# Side-chain swaps in a minibinder against a Massilia SUKH-3 domain protein

The target is a SUKH-3 domain containing protein from Massilia.

Target sequence: MTYSDQTLAILHDAGWTEERRVPVEALRERLAAAGFVPHPAALAFLTRFEGLGFTHPSSKYEDGKNTCHFDLDRVIGQVDVDDIDDFSASVGTRLCPVGEINRGNSIVAIGEDGRVFSYYSPFIALQTRTVDEAIAHFLSEGKAIATRAYDGNPLSFA

Starting binder sequence: SVEEMFERLVRVMRKLGVDEEDIEELRRLRLTEREIERGMVLLDESEDPRKVVKTYIKTIKKRR

Predicted complex (target, then binder):
């Protein structure tokens, strides 16, 4: 994945490097112990980005800044397993929580199929169609592809 | 201020064609700073702002 100069600057300011790796077995154990399913797409993201927080430019907030983070301990404490199960069924892929965006106003969850979602129940948004797009998308404050409200029925994302 | 934040949300809702009745309902709910920020995010992501606001009102009422 080739990142833009702007994305790289934000990543490096937060302590990220191309070589940085969080041990996958530790991530898997932490997620499984909390009751989540640590599928490969989620682990591939977390091994690169877990434990990091970012401040990035924003048009959503008056001070021009937004934040996101992928600190697994923080997100595990904020996410109800029952909500993840319900949203997984509704979007048709097994979701695994990985972080928060929009200053903690939305949970980020990665589908086993590689789609990346954000949610604040009952609202859920498809953010990217592949996990490889996710970090650059969030740090550039990319527009969600689609947003839906869960009402107990399967949701369709084009 | 929270008041200034809410009035910004009101301006966005009006621009997007949200019903005045729903705007006044949100005003009566006296949203917190966090609830106003969530409203802004929802409207920014929304394809149907009128429906999103109605759902958001129900969500806030259910949680209080």
């Amino acid at each position: 994945m080739t990142y833009s100069d702007q994305t790289l600057a934000i990543l490096h300011d937060a302590g990220w490097t191309e070589e940085r790796r969080v041990p996958v077995e530790a991530l898997r154990e932490r997620l499984a112990a909390a009751g989540f399913v640590p599928h490969p797409a989620a682990l591939a993201f977390l091994t690169r980005f877990e434990g990091l927080g970012f401040t990035h430019p924003s048009s959503k907030y008056e001070d021009g800044k937004n934040t996101c983070h992928f600190d697994l301990d923080r997100v595990i404490g904020q996410v109800d397993v029952d909500d993840i199960d319900d949203f997984s069924a509704s979007v048709g892929t097994r979701l695994c929580p990985v972080g928060e965006i929009n200053r903690g106003n939305s949970i980020v969850a990665i589908g086993e199929d590689g789609r990346v979602f954000s949610y604040y129940s009952p609202f859920i948004a498809l953010q990217t169609r592949t996990v490889d797009e996710a970090i650059a998308h969030f740090l550039s404050e990319g527009k969600a592809i689609a947003t839906r409200a869960y009402d107990g029925n399967p949701l369709s994302f084009a | 201020s929270v008041e200034e934040m809410f009035e910004r949300l009101v301006r966005v809702m009006r621009k997007l064609g949200v019903d005045e009745e729903d705007i006044e309902e949100l005003r009566r709910l006296r949203l917190t700073e966090r609830e106003i920020e969530r409203g802004m995010v929802l409207l920014d992501e929304s394809e149907d702002p009128r429906k999103v606001v109605k759902t958001y009102i129900k969500t806030i009422k259910k949680r209080r």

All structures and effects on binding are model predictions, and none has been measured.

## Step 1: E37T and V41F

Both swaps fall in binder helix 3, where E37 rests against target Y61 and hydrogen-bonds to N105, and V41 contacts target N102. The variant comes out behind the parent sequence (the best design so far) in the prediction.

T37 touches target K60 and Y61 without the hydrogen bond, and F41 reaches target K60, N102 and E141. Binder E45 also loses its hydrogen bonds to target Q127 and T147. The bulky ring may displace the helix, but the two effects cannot be separated. Neither swap is kept.

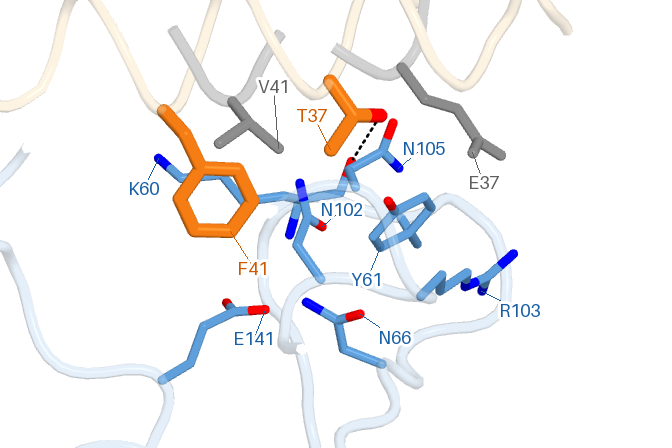
E37T and V41F near target K60, Y61, N102 and N105, with old side chains gray, new ones orange and target residues blue. Dashes in these pictures mark polar contacts in a single prediction; a bond that most other predictions lack is treated as absent in the text.

## Step 2: L42F and Y56P

Binder L42 in helix 3 and Y56 in helix 4 both lie against target F123. Swapping them together is expected to reduce affinity sharply.

The model finds no reliable placement for this binder. Proline may disrupt helix 4, since it lacks a backbone amide hydrogen, and phenylalanine may crowd target F123. Both swaps are dropped.

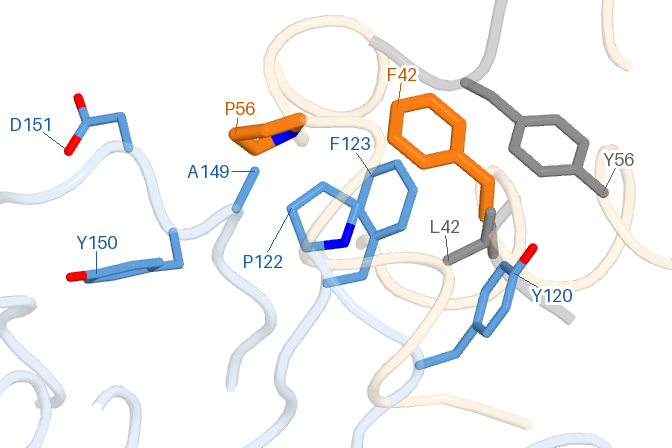
L42F and Y56P, laid onto the earlier design's pose, near target Y120, P122 and F123.

## Step 3: R8E and T55I

R8 in binder helix 1 grazes the target loop from S59 to E62, while T55 in helix 4 contacts target F123. The pair underperforms in silico and is discarded.

E8 makes no persistent contact, whereas I55 retains target F123 and adds A149. Repulsion between the new glutamate and target E62 is a plausible cause, although this step does not isolate it.

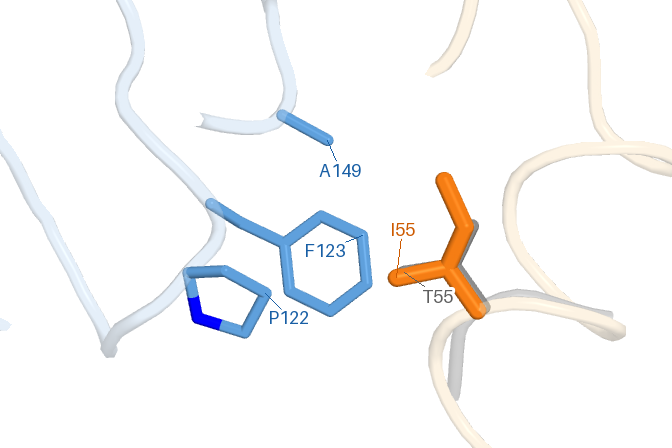
T55I beside target P122, F123 and A149.

## Step 4: T59S

T59 in binder helix 4 leans on target P122. With serine here, the design scores level with the parent sequence, which stays in place.

S59 maintains the contact, suggesting that the threonine methyl group contributes little.

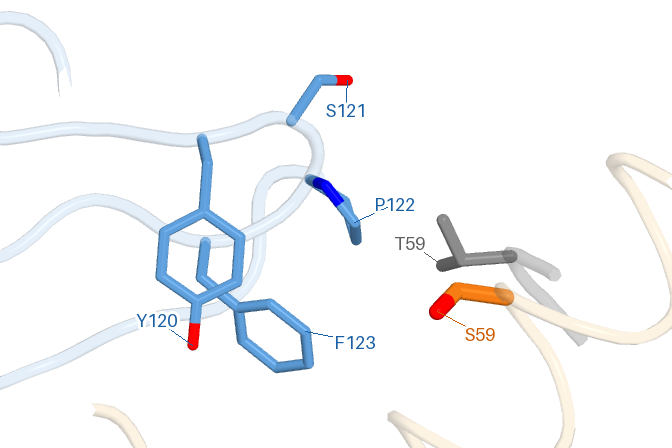
T59S with target Y120, S121, P122 and F123.

## Step 5: Y56M

This swap replaces the helix 4 tyrosine that meets target F123. The variant scores below the parent sequence and is not retained.

M56 still touches target F123, but binder T59 loses its packing against target P122, as does binder R63 against target Y120. A rigid aromatic ring probably seats this helix better than a flexible methionine.

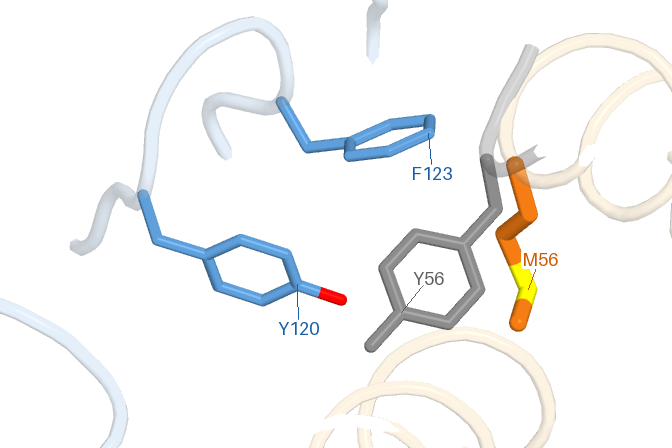
Y56M near target Y120 and F123.

## Step 6: V41I

V41 in binder helix 3 sits against target N102. Isoleucine at this position is expected to enhance affinity, and the variant becomes the parent sequence.

I41 contacts target N105 as well as N102, and binder V52 now meets target F123. The extra carbon likely improves the fit while preserving valine's branched shape.

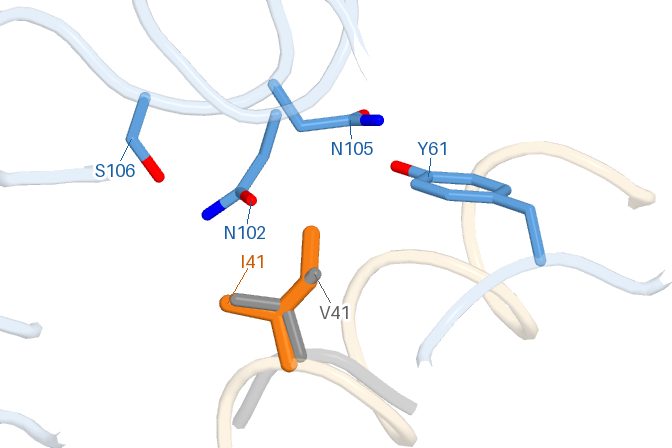
V41I with target Y61, N102, N105 and S106.

## Step 7: V52H and T55I

Binder V52 and T55, both in helix 4, contact target F123. The double swap outperforms the parent sequence by a wide margin in silico, and both changes are carried forward.

H52 spans target F123 and T147, and I55 spans target F123 and A149. Binder E4 comes close to the similarly charged target E62. Fuller coverage of the target's strands probably explains the gain, with histidine suiting a partly polar surface and isoleucine a nonpolar one. Neither swap is tested alone, but this result makes R8E the likelier liability in step 3.

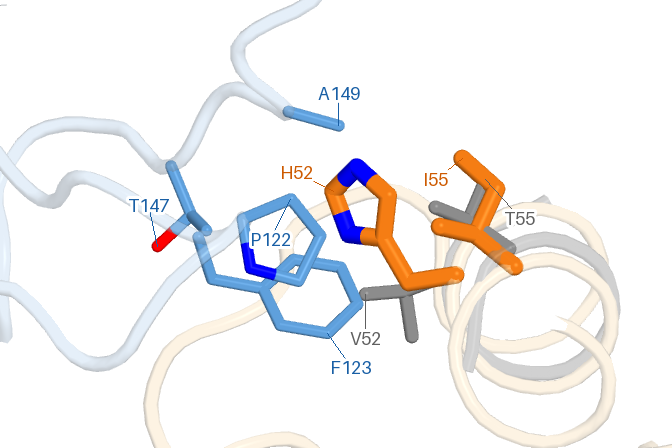
V52H and T55I beside target P122, F123, T147 and A149.

## Step 8: K15E and S46T

K15 in binder helix 1 has no lasting contact with the target, and S46, in the loop after helix 3, only brushes target T147. Predicted affinity is essentially unchanged, and neither swap is adopted.

E15 and T46 remain just as peripheral, which likely explains the result. Binder R38 gains a backbone hydrogen bond to target Y120 without evident benefit.

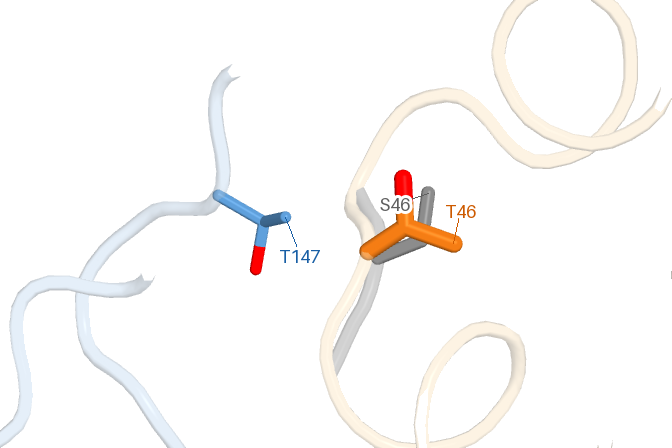
S46T next to target T147.

## Step 9: R63Q

R63, at the end of binder helix 4, hydrogen-bonds to target Y120 and the backbone of S121. The glutamine variant comes out about even in the prediction, so the parent sequence stands.

Q63 has no stable target contact, while the backbone bond between binder R38 and target Y120 reappears. The arginine's bonds seem dispensable, perhaps because water competes for them at the helix end.

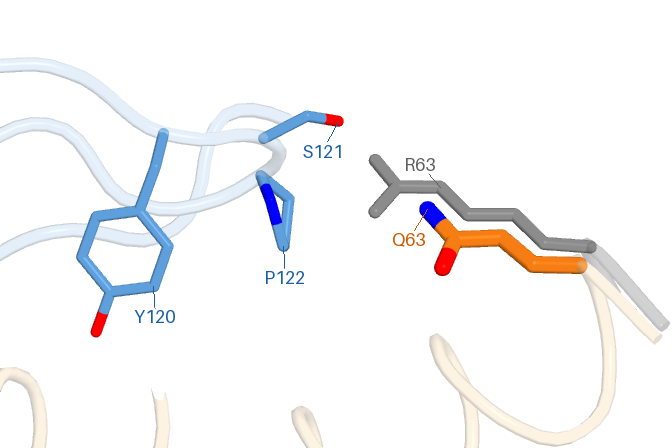
R63Q near target Y120, S121 and P122.

## Step 10: K15E

Binder K15, which lies off the interface, is now swapped alone. The design scores on a par with the parent sequence and is not taken forward.

E15 is also out of contact, so the charge reversal probably matters little. Binder R38 again forms its backbone bond to target Y120.

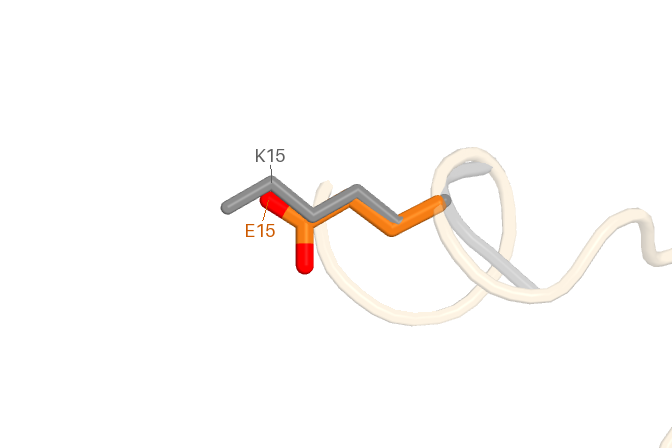
K15E, with no target residue close enough to be drawn.

## Step 11: S46T and T59S

Binder S46 skims target T147, and binder T59 rests on target P122. Exchanging their side chains makes no clear difference in silico, and the parent sequence is retained.

Both contacts persist, and binder E4 no longer sits close to target E62. Either small hydroxyl residue appears to serve at these positions.

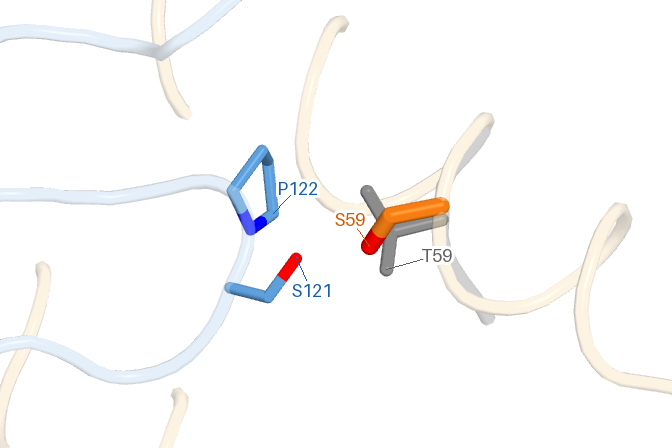
T59S beside target S121 and P122.

## Step 12: S46T

The binder loop serine that grazes target T147 is swapped by itself. No appreciable change in affinity is expected, and the swap is set aside.

T46 makes the same glancing contact, suggesting that its methyl group finds little to bury. The backbone bond from binder R38 to target Y120 recurs.

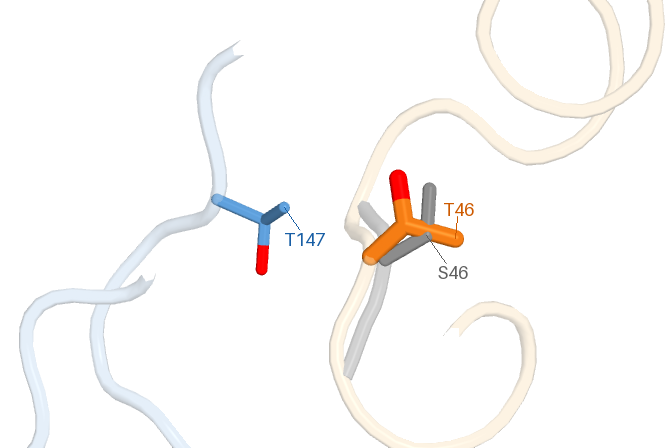
S46T alongside target T147.

## Step 13: E33R

E33 in binder helix 3 has no regular partner on the target. The prediction puts the arginine variant roughly level with the parent sequence, which is kept.

R33 finds no partner either, so its charge is probably of little consequence. Binder R38 once more bonds to target Y120 through the backbone.

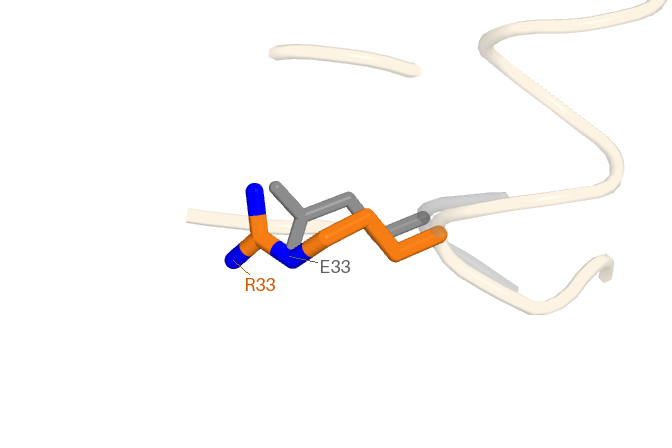
E33R, with no target residue within drawing range.

## Step 14: E37L and R63Y

Binder E37 contacts target Y61 and hydrogen-bonds to N105, while binder R63 bonds to target Y120 and S121. Together, the swaps are expected to reduce affinity, and both are dropped.

L37 keeps target Y61 but cannot hydrogen-bond through its side chain, and Y63 makes no sustained contact. Because R63Q is tolerated, suspicion falls on placing leucine beside the polar target N105, though a cost from tyrosine is not excluded.

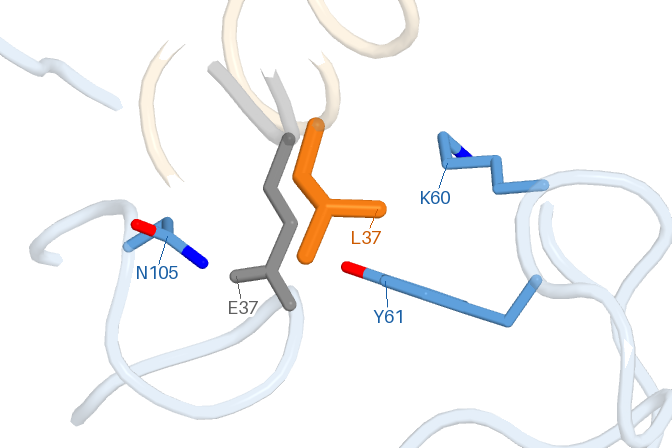
E37L with target K60, Y61 and N105.

## Step 15: I41V and H52E

In the parent sequence, binder I41 contacts target K60, N102 and N105, and binder H52 contacts target F123 and T147. The variant scores far below it and is discarded.

V41 trades target N105 for Y120, and E52 retains only target F123. Binder I55 loses target A149, and binder R8 loses its packing against target E62. Reversing step 6 probably accounts for some of the decline, and a carboxylate against an aromatic ring may add to it.

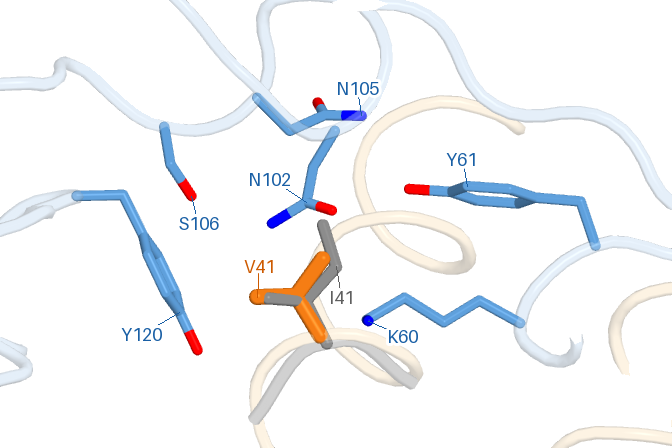
I41V near target K60, N102, N105 and Y120.

## Step 16: I41G

This swap removes the binder side chain that lies against target K60, N102 and N105. Glycine comes out behind in the prediction, so I41 stays.

G41 has no steady contact. Binder R38 shifts its hydrogen bond from the side chain of target N105 to the backbone, and binder E45 gains a salt bridge to target K60. Binder R8 loses a hydrogen bond to that lysine's backbone, and binder D44 stops packing against it. Glycine's tendency to loosen helices may compound the missing side chain.

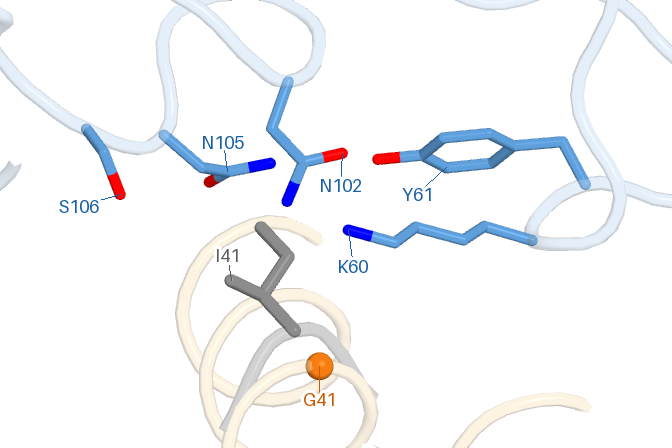
I41G with target K60, Y61, N102 and N105.

## Step 17: I41S

Serine now replaces the same binder isoleucine, which contacts target K60, N102 and N105. The variant performs much like the parent sequence in silico and does not replace it.

S41 only brushes target K60, N102 and T147, and binder E37 and R38 lose their hydrogen bonds to target N105. New contacts may compensate: binder S1 with target E62, binder E33 with target Y61, and binder E37 with target K60. Since serine matches isoleucine while valine trails it in step 6, side-chain size alone cannot explain this position.

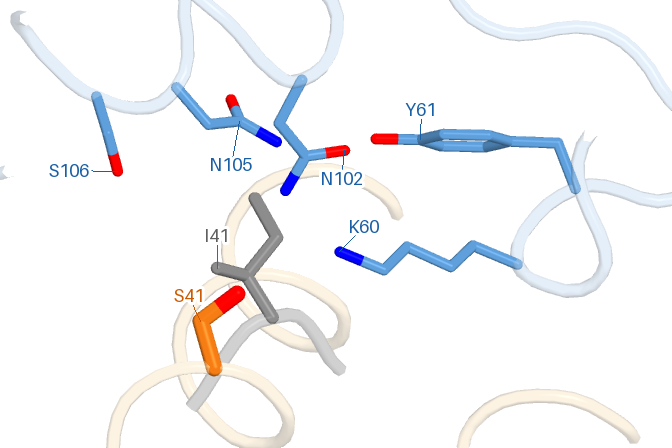
I41S with target K60, Y61, N102 and N105.

## The best design and what the target favors

The best design, from step 7, carries V41I, V52H and T55I. It scores far above the starting binder, and its interface is predicted with confidence.

Final binder sequence: SVEEMFERLVRVMRKLGVDEEDIEELRRLRLTEREIERGMILLDESEDPRKHVKIYIKTIKKRR

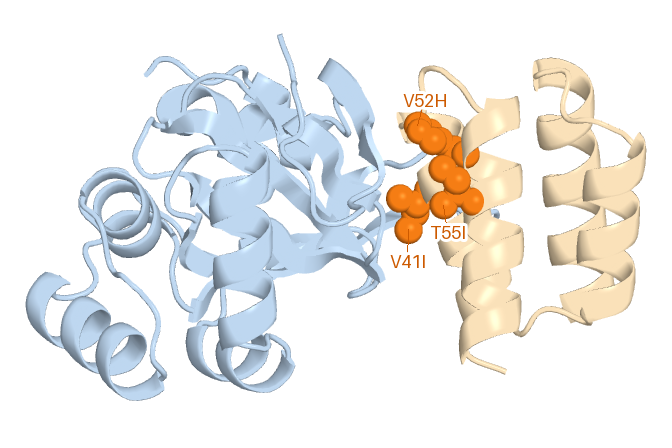
The final complex, with the target pale blue, the binder pale orange and side chains that differ from the start as orange spheres.

The predictions favor nonpolar and ring-shaped side chains around target F123, supplied by binder L42, H52, I55 and Y56. H52 and I55 together extend this patch to target T147 and A149, and position 56 does better with tyrosine than methionine. Near target N102 and N105, binder position 41 favors isoleucine, although serine is tolerated.

Polar contacts surround this patch. Binder R34, E37 and R38 hydrogen-bond to target N105, binder R8 to the backbone of target S59 and K60, and binder E45 to target Q127 and T147. Binder D44 and E47 form salt bridges with target K60 and R148, respectively. None of these binder residues is swapped alone, so their individual value is uncertain. Binder positions 15, 33, 46, 59 and 63 each accept at least one alternative with little predicted effect.

The predictions disfavor glycine at binder position 41 and methionine at 56. On the weaker evidence of paired swaps, they also argue against proline at 56, phenylalanine at 41 or 42, glutamate at 8 or 52, and threonine or leucine at 37.